Designing a nanobody against a TRASH domain protein

The target was the TRASH transcription regulator C-terminal prokaryotic domain-containing protein from Acidobacteriota.

Target sequence: MLPMLLTLAAVVAPAPAAKPATNTKCPVMGDKIDAKKSPKVVVRGQEYYICCNSCKAKLEKDPDKYLNKDGSPKNAK

Starting nanobody, numbered sequentially along the chain: QLQLVESGGGLVQAGGSMRLSCAASRNIDDYYMGWHRQAPGKQRELVAKIFDDGTRYADSVKGRFTISRDNTKNTVYLQMNSLKVEDTAVYYCAADSLRSDDEYWGQGTQVTVSS

Backbone model:
Amino acid sequence: MLPMLLTLAAVVAPAPAAKPATNTKCPVMGDKIDAKKSPKVVVRGQEYYICCNSCKAKLEKDPDKYLNKDGSPKNAK
Amino acid sequence: QLQLVESGGGLVQAGGSMRLSCAASRNIDDYYMGWHRQAPGKQRELVAKIFDDGTRYADSVKGRFTISRDNTKNTVYLQMNSLKVEDTAVYYCAADSLRSDDEYWGQGTQVTVSS
């Protein structure tokens, strides 16, 4: 009679999904965003719409230049 | 208040070059700085803008015009090469606040390209 061994596998929770982008202007250059076409980048758990690949790189490399500490873009006002 | 003064406009032959300057009355680090132009009977259009080291150009000027800035002089430049008659316009310097809806405009400088 084979004993049924119940193994408790550690459940590794997936990384939290990034919060959806809500910005209406590119955080780097301030261009108006088309949500259907604009590419996105994730920075510190937050998605942002961006206007170009160079803006993606800048936001990834130096986010504090363009974002407030709460993650809102400095140019959102 | 931010004051902007354009200079460097004038008459130039087609194929020539010209450099515009925009002197700001104070620090411009928190502004999108740009050049707009308005030809007679047309709407004002963005030509180029700069923030930090990032730039944007109208399609009609890509490869011919270069926007730059000198942080130590609070000055923005527009280098215009390979000028065409259709570049004839009044060129305006503009500052668009990073943090607000405030925008500031210079009085403009005429650029005339003769054939």
């Amino acid at each position: 009679m084979l004993p049924m061994l119940l193994t408790l596998a550690a459940v590794v929770a997936p990384a939290p999904a990034a919060k959806p982008a809500t910005n209406t202007k590119c955080p780097v250059m301030g261009d108006k965003i088309d949500a259907k076409k604009s590419p996105k980048v994730v920075v510190r758990g937050q998605e942002y719409y961006i206007c170009c690949n160079s803006c993606k790189a800048k936001l990834e490399k130096d986010p504090d230049k363009y974002l407030n500490k709460d993650g809102s873009p400095k140019n959102a006002k | 208040q931010l004051q902007l003064v354009e200079s460097g406009g004038g008459l130039v032959q087609a194929g020539g070059s010209m450099r515009l300057s925009c002197a700001a009355s104070r620090n411009i680090d928190d502004y999108y700085m740009g050049w707009h132009r308005q030809a007679p009977g047309k709407q004002r259009e963005l030509v180029a803008k700069i923030f930090d080291d990032g730039t944007r150009y109208a399609d009609s000027v890509k490869g011919r015009f270069t926007i730059s800035r000198d942080n130590t002089k609070n000055t923005v430049y527009l280098q215009m090469n390979s000028l065409k008659v259709e570049d004839t316009a009044v060129y305006y310097c503009a500052a668009d606040s990073l943090r607000s809806d405030d925008e500031y405009w210079g009085q403009g400088t005429q650029v005339t390209v003769s054939s």

All structures and binding effects here were computed, and experiments might show something different.

1. D52L+R56E+S100Y: predicted affinity went down relative to the starting design, the first parent. In that parent's CDR2, D52 formed a salt bridge with target K65 and R56 formed one with target D31, while S100 in CDR3 only grazed target K77. The candidate could not be placed reliably on the target. Removing one charge and reversing another beside an aspartate plausibly cost both bridges.

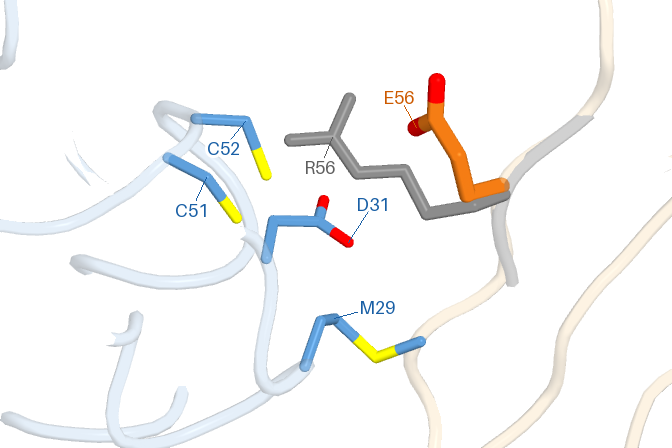
R56E is overlaid on the parent's pose near target M29, D31, C51 and C52, with the old side chain gray, the new one orange and target residues blue. These views use one predicted model apiece and draw its polar contacts as dashes; the discussion ignores those that don't recur across predictions.

2. Y32F+R99Q, compared with the parent, was predicted to reduce affinity. Y32 in CDR1 had packed against target M29 and N75 and hydrogen-bonded to N75 and the V28 backbone. Phenylalanine lacks the hydroxyl for such bonds, which may have outweighed any relief from removing the positive R99 beside target K74. With no dependable pose, this remained an inference.

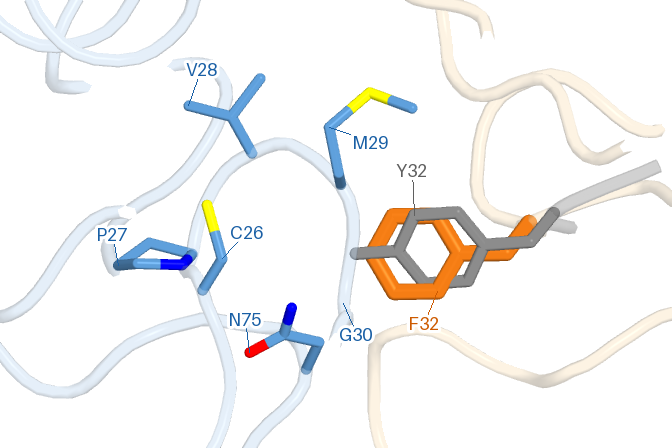
Y32F is shown with target V28, M29, G30 and N75.

3. The thing to know about D53H+D101W is that it weakened the modelled interaction. The parent's D53 and D101 had only brushed target K58 and K77, respectively, and the candidate's placement was uncertain. Losing two negative charges near lysines may have mattered, but such light contacts explained little.

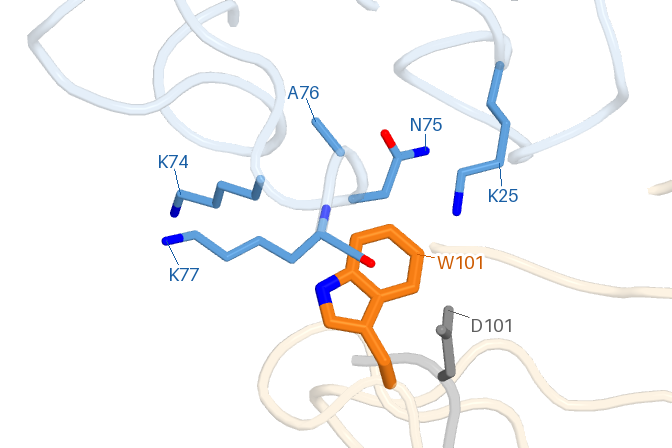
D101W is overlaid on the parent's pose near target K25, K74 and K77.

4. For G54L+R99L, predicted affinity went up. Where G54 in CDR2 had hardly reached the target, leucine packed against target M29, S54, C55 and K58. L99 replaced a like-charge encounter with packing against target K74. Binder D52 also gained a salt bridge to target K58 and stopped packing against K65. Filling space and relieving repulsion could both have helped, and this candidate became the parent.

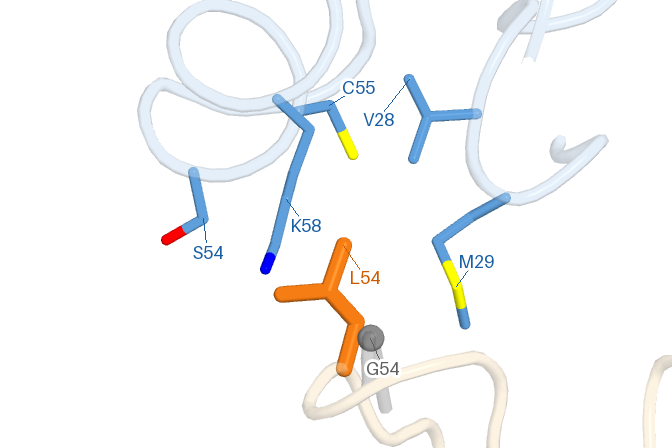
G54L is shown with target M29, S54, C55 and K58.

5. L54Y+L98V was predicted to reduce affinity sharply against the new parent. L54 had rested against target M29 and the helix bearing S54, C55 and K58, and L98 against target N75. No trustworthy pose emerged. Tyrosine may have been too bulky for the first site, or valine too short for the second.

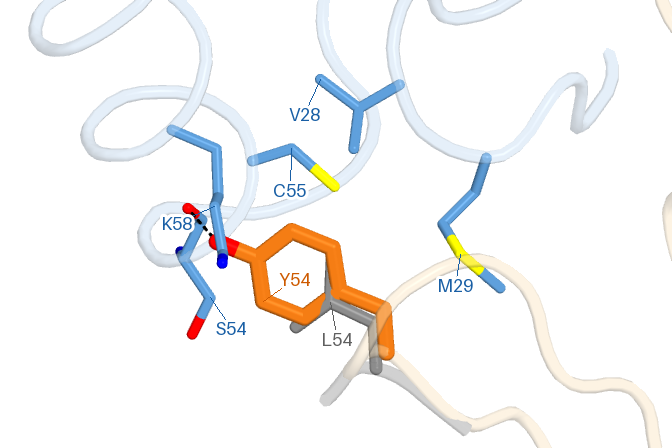
L54Y is shown with target M29, S54, C55 and K58.

6. The main point about Y32V+F51W+D101G was that it strengthened the predicted interaction. F51 in CDR2 had packed only against target Y66; the larger W51 also reached M29 and K65 and hydrogen-bonded to Y66, as its ring NH allows. V32 kept contact with target M29 but lost tyrosine's hydrogen bonds, and G101 stayed peripheral. Binder L98 shifted from target N75 to Y66, while D52 lost its bridge to target K65 and packed against K58. Tryptophan seemed the likeliest contributor, though it was not tested alone. All three substitutions were carried forward.

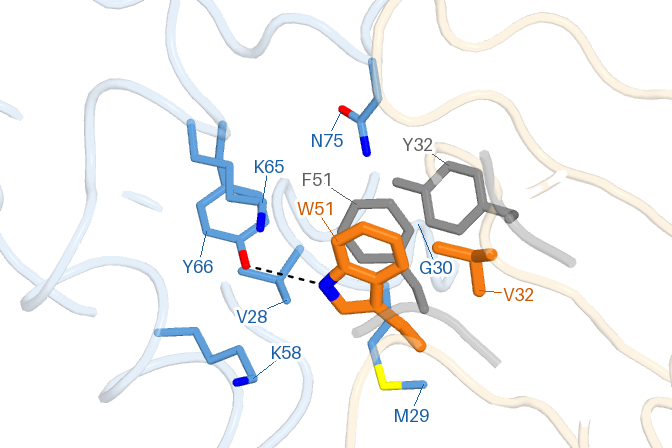
F51W and Y32V are shown with target V28, M29, K65, Y66 and N75.

7. W51L+G101P+D102Y: computed affinity fell. L51 packed against target V28 and M29 but lost tryptophan's contacts with K65 and Y66. Target K58 also lost packing from binder D52 and a salt bridge from D53. In CDR3, P101 settled against target A76 and K77, S100 gained a backbone hydrogen bond with target K74, and Y102 found no lasting partner. Those gains apparently did not repay the losses in CDR2.

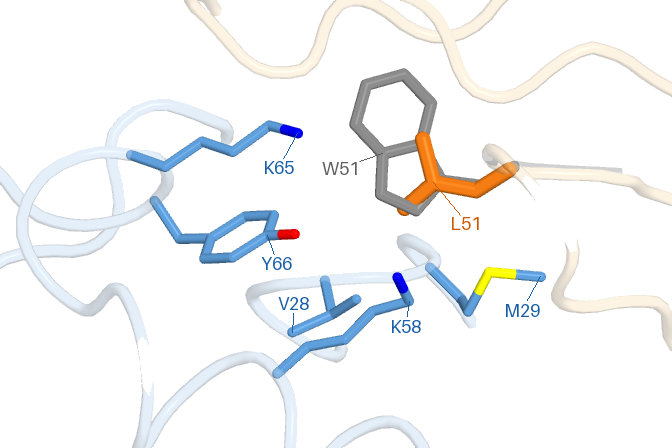
W51L is shown with target V28, M29, K58, K65 and Y66.

8. Relative to the parent, L99E+S100W+G101Y was expected to reduce affinity greatly. All three original residues only skimmed the target, mainly along its tail from K74 to K77. The candidate had no reliable pose, so the contacts left the result unexplained. Two large rings might have crowded CDR3, or the loop might have missed glycine's flexibility.

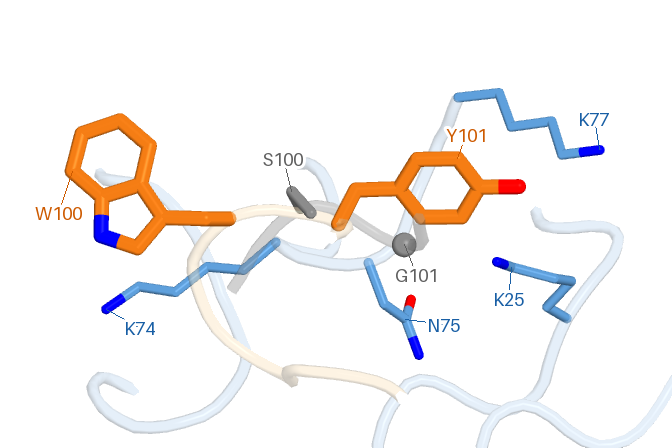
G101Y and S100W are shown with target K25, K74, N75 and K77.

9. The thing to know about L98A+S100G+G101D is that it greatly weakened the predicted interaction. L98 had packed against target V28 and Y66, whereas S100 and G101 made only glancing contacts. Shortening leucine to alanine probably removed useful hydrophobic surface, although altered loop flexibility could also have contributed. The modelled complex was too uncertain to tell.

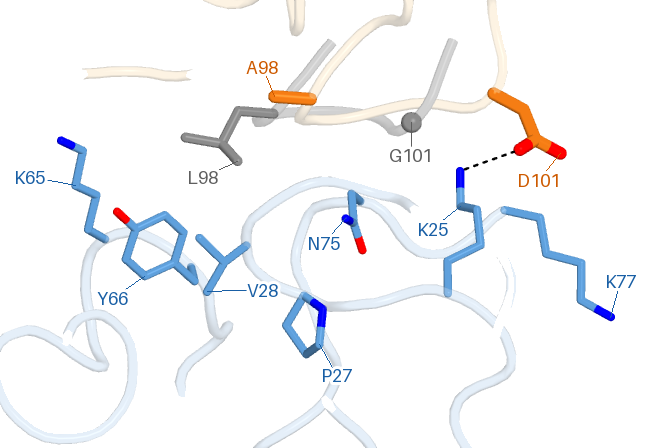
L98A and G101D are shown with target V28, Y66, N75 and K77.

10. With K49M+R56W+S100Y, predicted affinity dropped steeply. Binder K49 and R56 had both formed salt bridges with target D31 and packed against M29, and K49 had also hydrogen-bonded to the M29 backbone. Methionine and tryptophan offer packing surface but no positive charge. No convincing pose was found, and leaving target D31 without partners was a plausible cause.

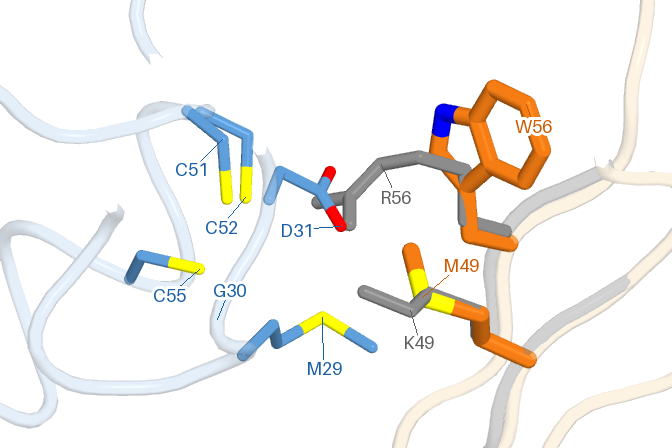
K49M and R56W are overlaid on the parent's pose near target M29, D31 and C51.

11. V32Y+L98F+S100T, compared with the parent, was predicted to enhance affinity. Restored Y32 regained hydrogen bonds to target N75 and the V28 backbone, and packed against V28 and M29. Where L98 had met target V28 and Y66, F98 spanned Y66, K74 and N75 and made a backbone-to-backbone hydrogen bond with A76. T100 stayed marginal, and W51 traded target K65 for V28. The two aromatic residues probably helped engage the target's tail, though their shares could not be separated. This candidate became the parent.

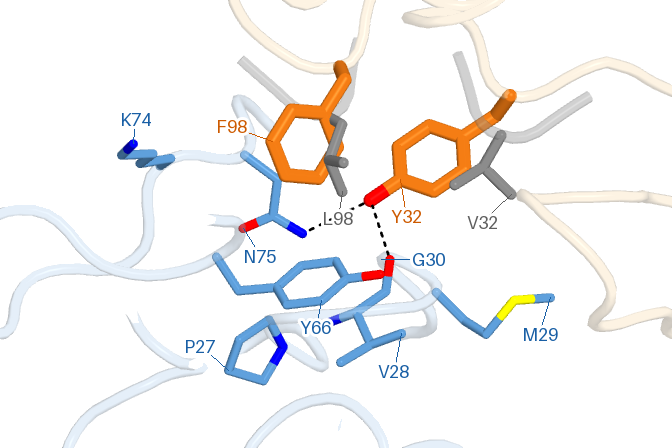
L98F and V32Y are shown with target V28, M29, Y66, K74 and N75.

12. The main point about F98L+L99E was that it weakened the computed interaction. E99 gained packing and a salt bridge with target K74, which leucine had only grazed. L98, however, retained just target N75, losing Y66, K74 and the backbone bond to A76. The new charge pair apparently could not make up for the ring's broader reach.

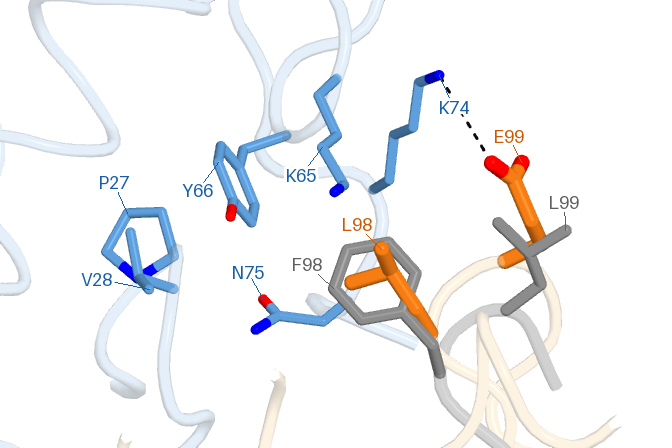
F98L and L99E are shown with target Y66, K74 and N75.

13. W51F+D53Y+F98L: predicted affinity went down. F51 kept only its packing against target Y66, L98 kept only target N75, and Y53 gave up the salt bridge to target K58 without a stable replacement. Binder D52 gained hydrogen bonds to target K58 and Y66, and L54 reached target C55, but these seemed insufficient to offset losses at three positions.

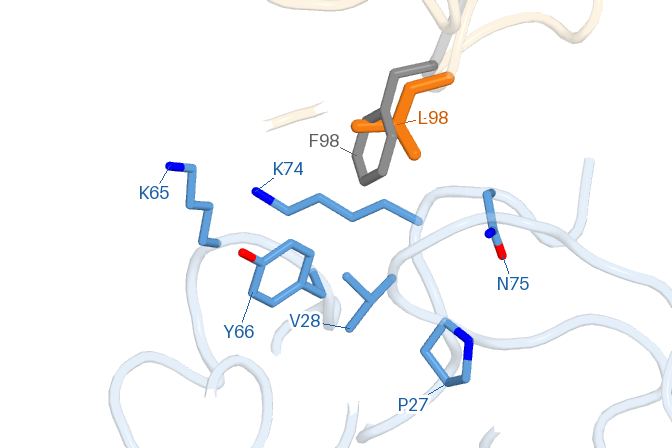
F98L is shown with target V28, Y66, K74 and N75.

14. Set against the parent, W51E+R56M+L99W was predicted to reduce affinity. E51 still packed against target M29 and Y66 and hydrogen-bonded to Y66, but lost V28. M56 kept target M29 while losing C52 and the D31 salt bridge. New packing appeared between W99 and target K74, Y32 and target G30, and L54 and target C55. The missing bridge, or the cost of placing a carboxylate against hydrophobic residues, may have outweighed it.

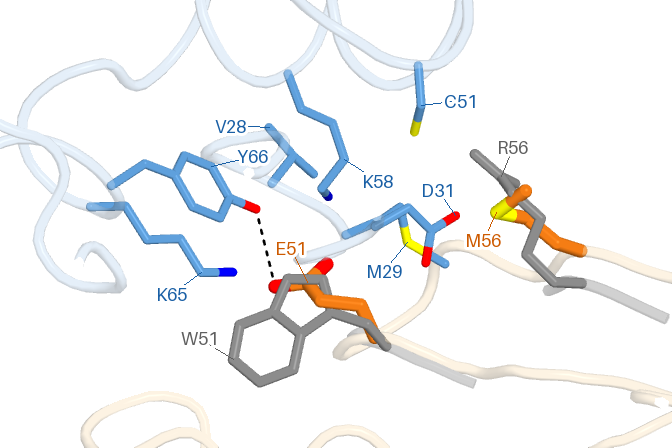
W51E and R56M are shown with target V28, M29, D31 and Y66.

15. The thing to know about Y32K+D52S+F98M is that it severely weakened the modelled interaction. It removed the binder's rings facing target V28 and M29 and target Y66, K74 and N75, along with a carboxylate paired with target K58. The candidate could not be positioned with confidence. Flexible lysine and methionine probably replaced flat rings poorly, and serine cannot form a salt bridge.

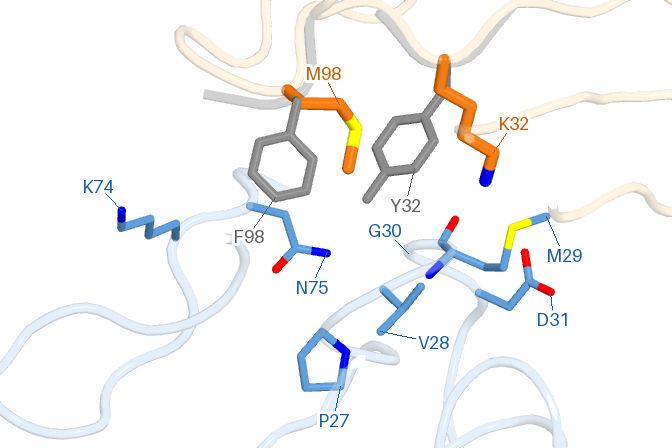
F98M and Y32K are overlaid on the parent's pose near target V28, M29, K74 and N75.

16. For Y32S+D52H, predicted affinity was far lower, and no credible pose emerged. Serine keeps a hydroxyl but was probably too short to reach tyrosine's partners, target V28 and N75. Histidine, being mostly neutral, was unlikely to replace D52 opposite target K58. Either loss, or both, could have been responsible.

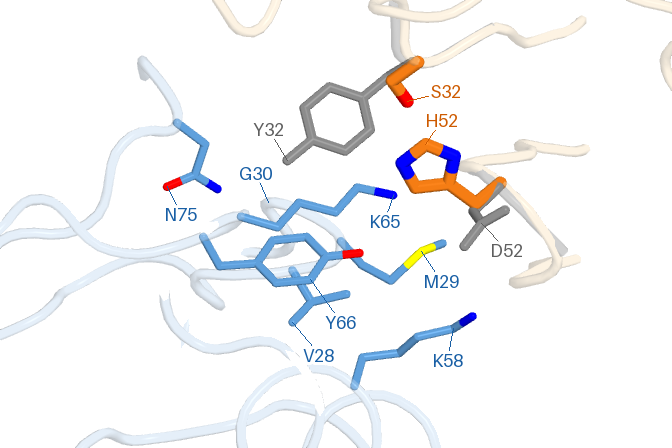
Y32S and D52H are overlaid on the parent's pose near target V28, M29, K58 and N75.

17. W51F+L54G+F98A, compared with the parent, was predicted to reduce affinity by a wide margin. Each substitution shrank a packing side chain: W51 had covered target V28, M29 and Y66, L54 target M29 and K58, and F98 target Y66, K74 and N75. The new arrangement was unresolved, but the result was consistent with losing too much hydrophobic surface at once.

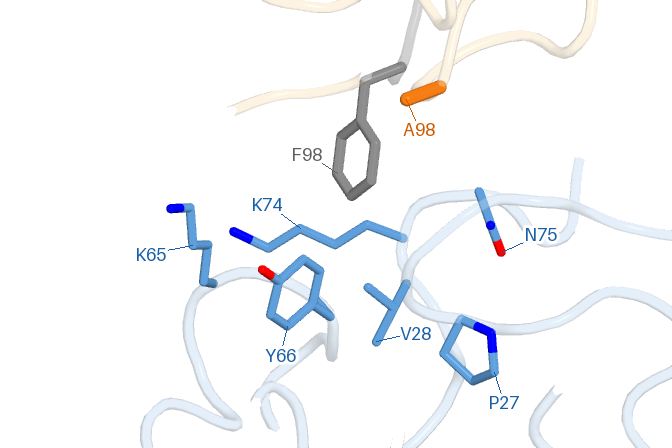
F98A is shown with target V28, Y66, K74 and N75.

The best design overall was candidate 11, which carried F51W+G54L+L98F+R99L+S100T+D101G relative to the start. Its predicted binding was far better than the starting design's, and its interface was modelled with moderate confidence.

Final sequence: QLQLVESGGGLVQAGGSMRLSCAASRNIDDYYMGWHRQAPGKQRELVAKIWDDLTRYADSVKGRFTISRDNTKNTVYLQMNSLKVEDTAVYYCAADSFLTGDEYWGQGTQVTVSS

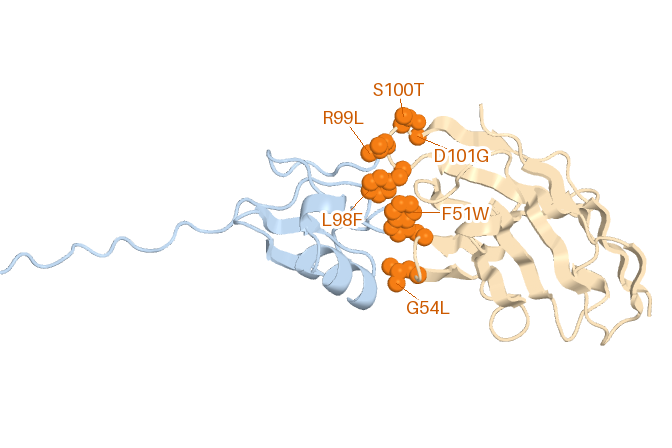
The final complex is shown with the target pale blue, the binder pale orange and side chains that differ from the start as orange spheres.

The predictions favored a binder that covered target V28, M29 and Y66 with large side chains. That meant tryptophan at binder position 51 for packing and a hydrogen bond, leucine at 54 between target M29 and K58, and phenylalanine at 98 reaching the target's tail. Tyrosine at 32 added hydrogen bonds, although valine there also appeared in an improved candidate. Around this core they favored complementary charges, with binder K49 and R56 facing target D31, and binder D52 and D53 facing target K58. At the edge, the best design had leucine at 99 and small residues at 100 and 101.

The predictions disfavored candidates that shrank binder positions 51 or 98, replaced leucine at 54, removed the CDR2 charges, or put bulky rings at 100 to 102. Because substitutions always came in groups, each of these preferences remained an inference from combinations.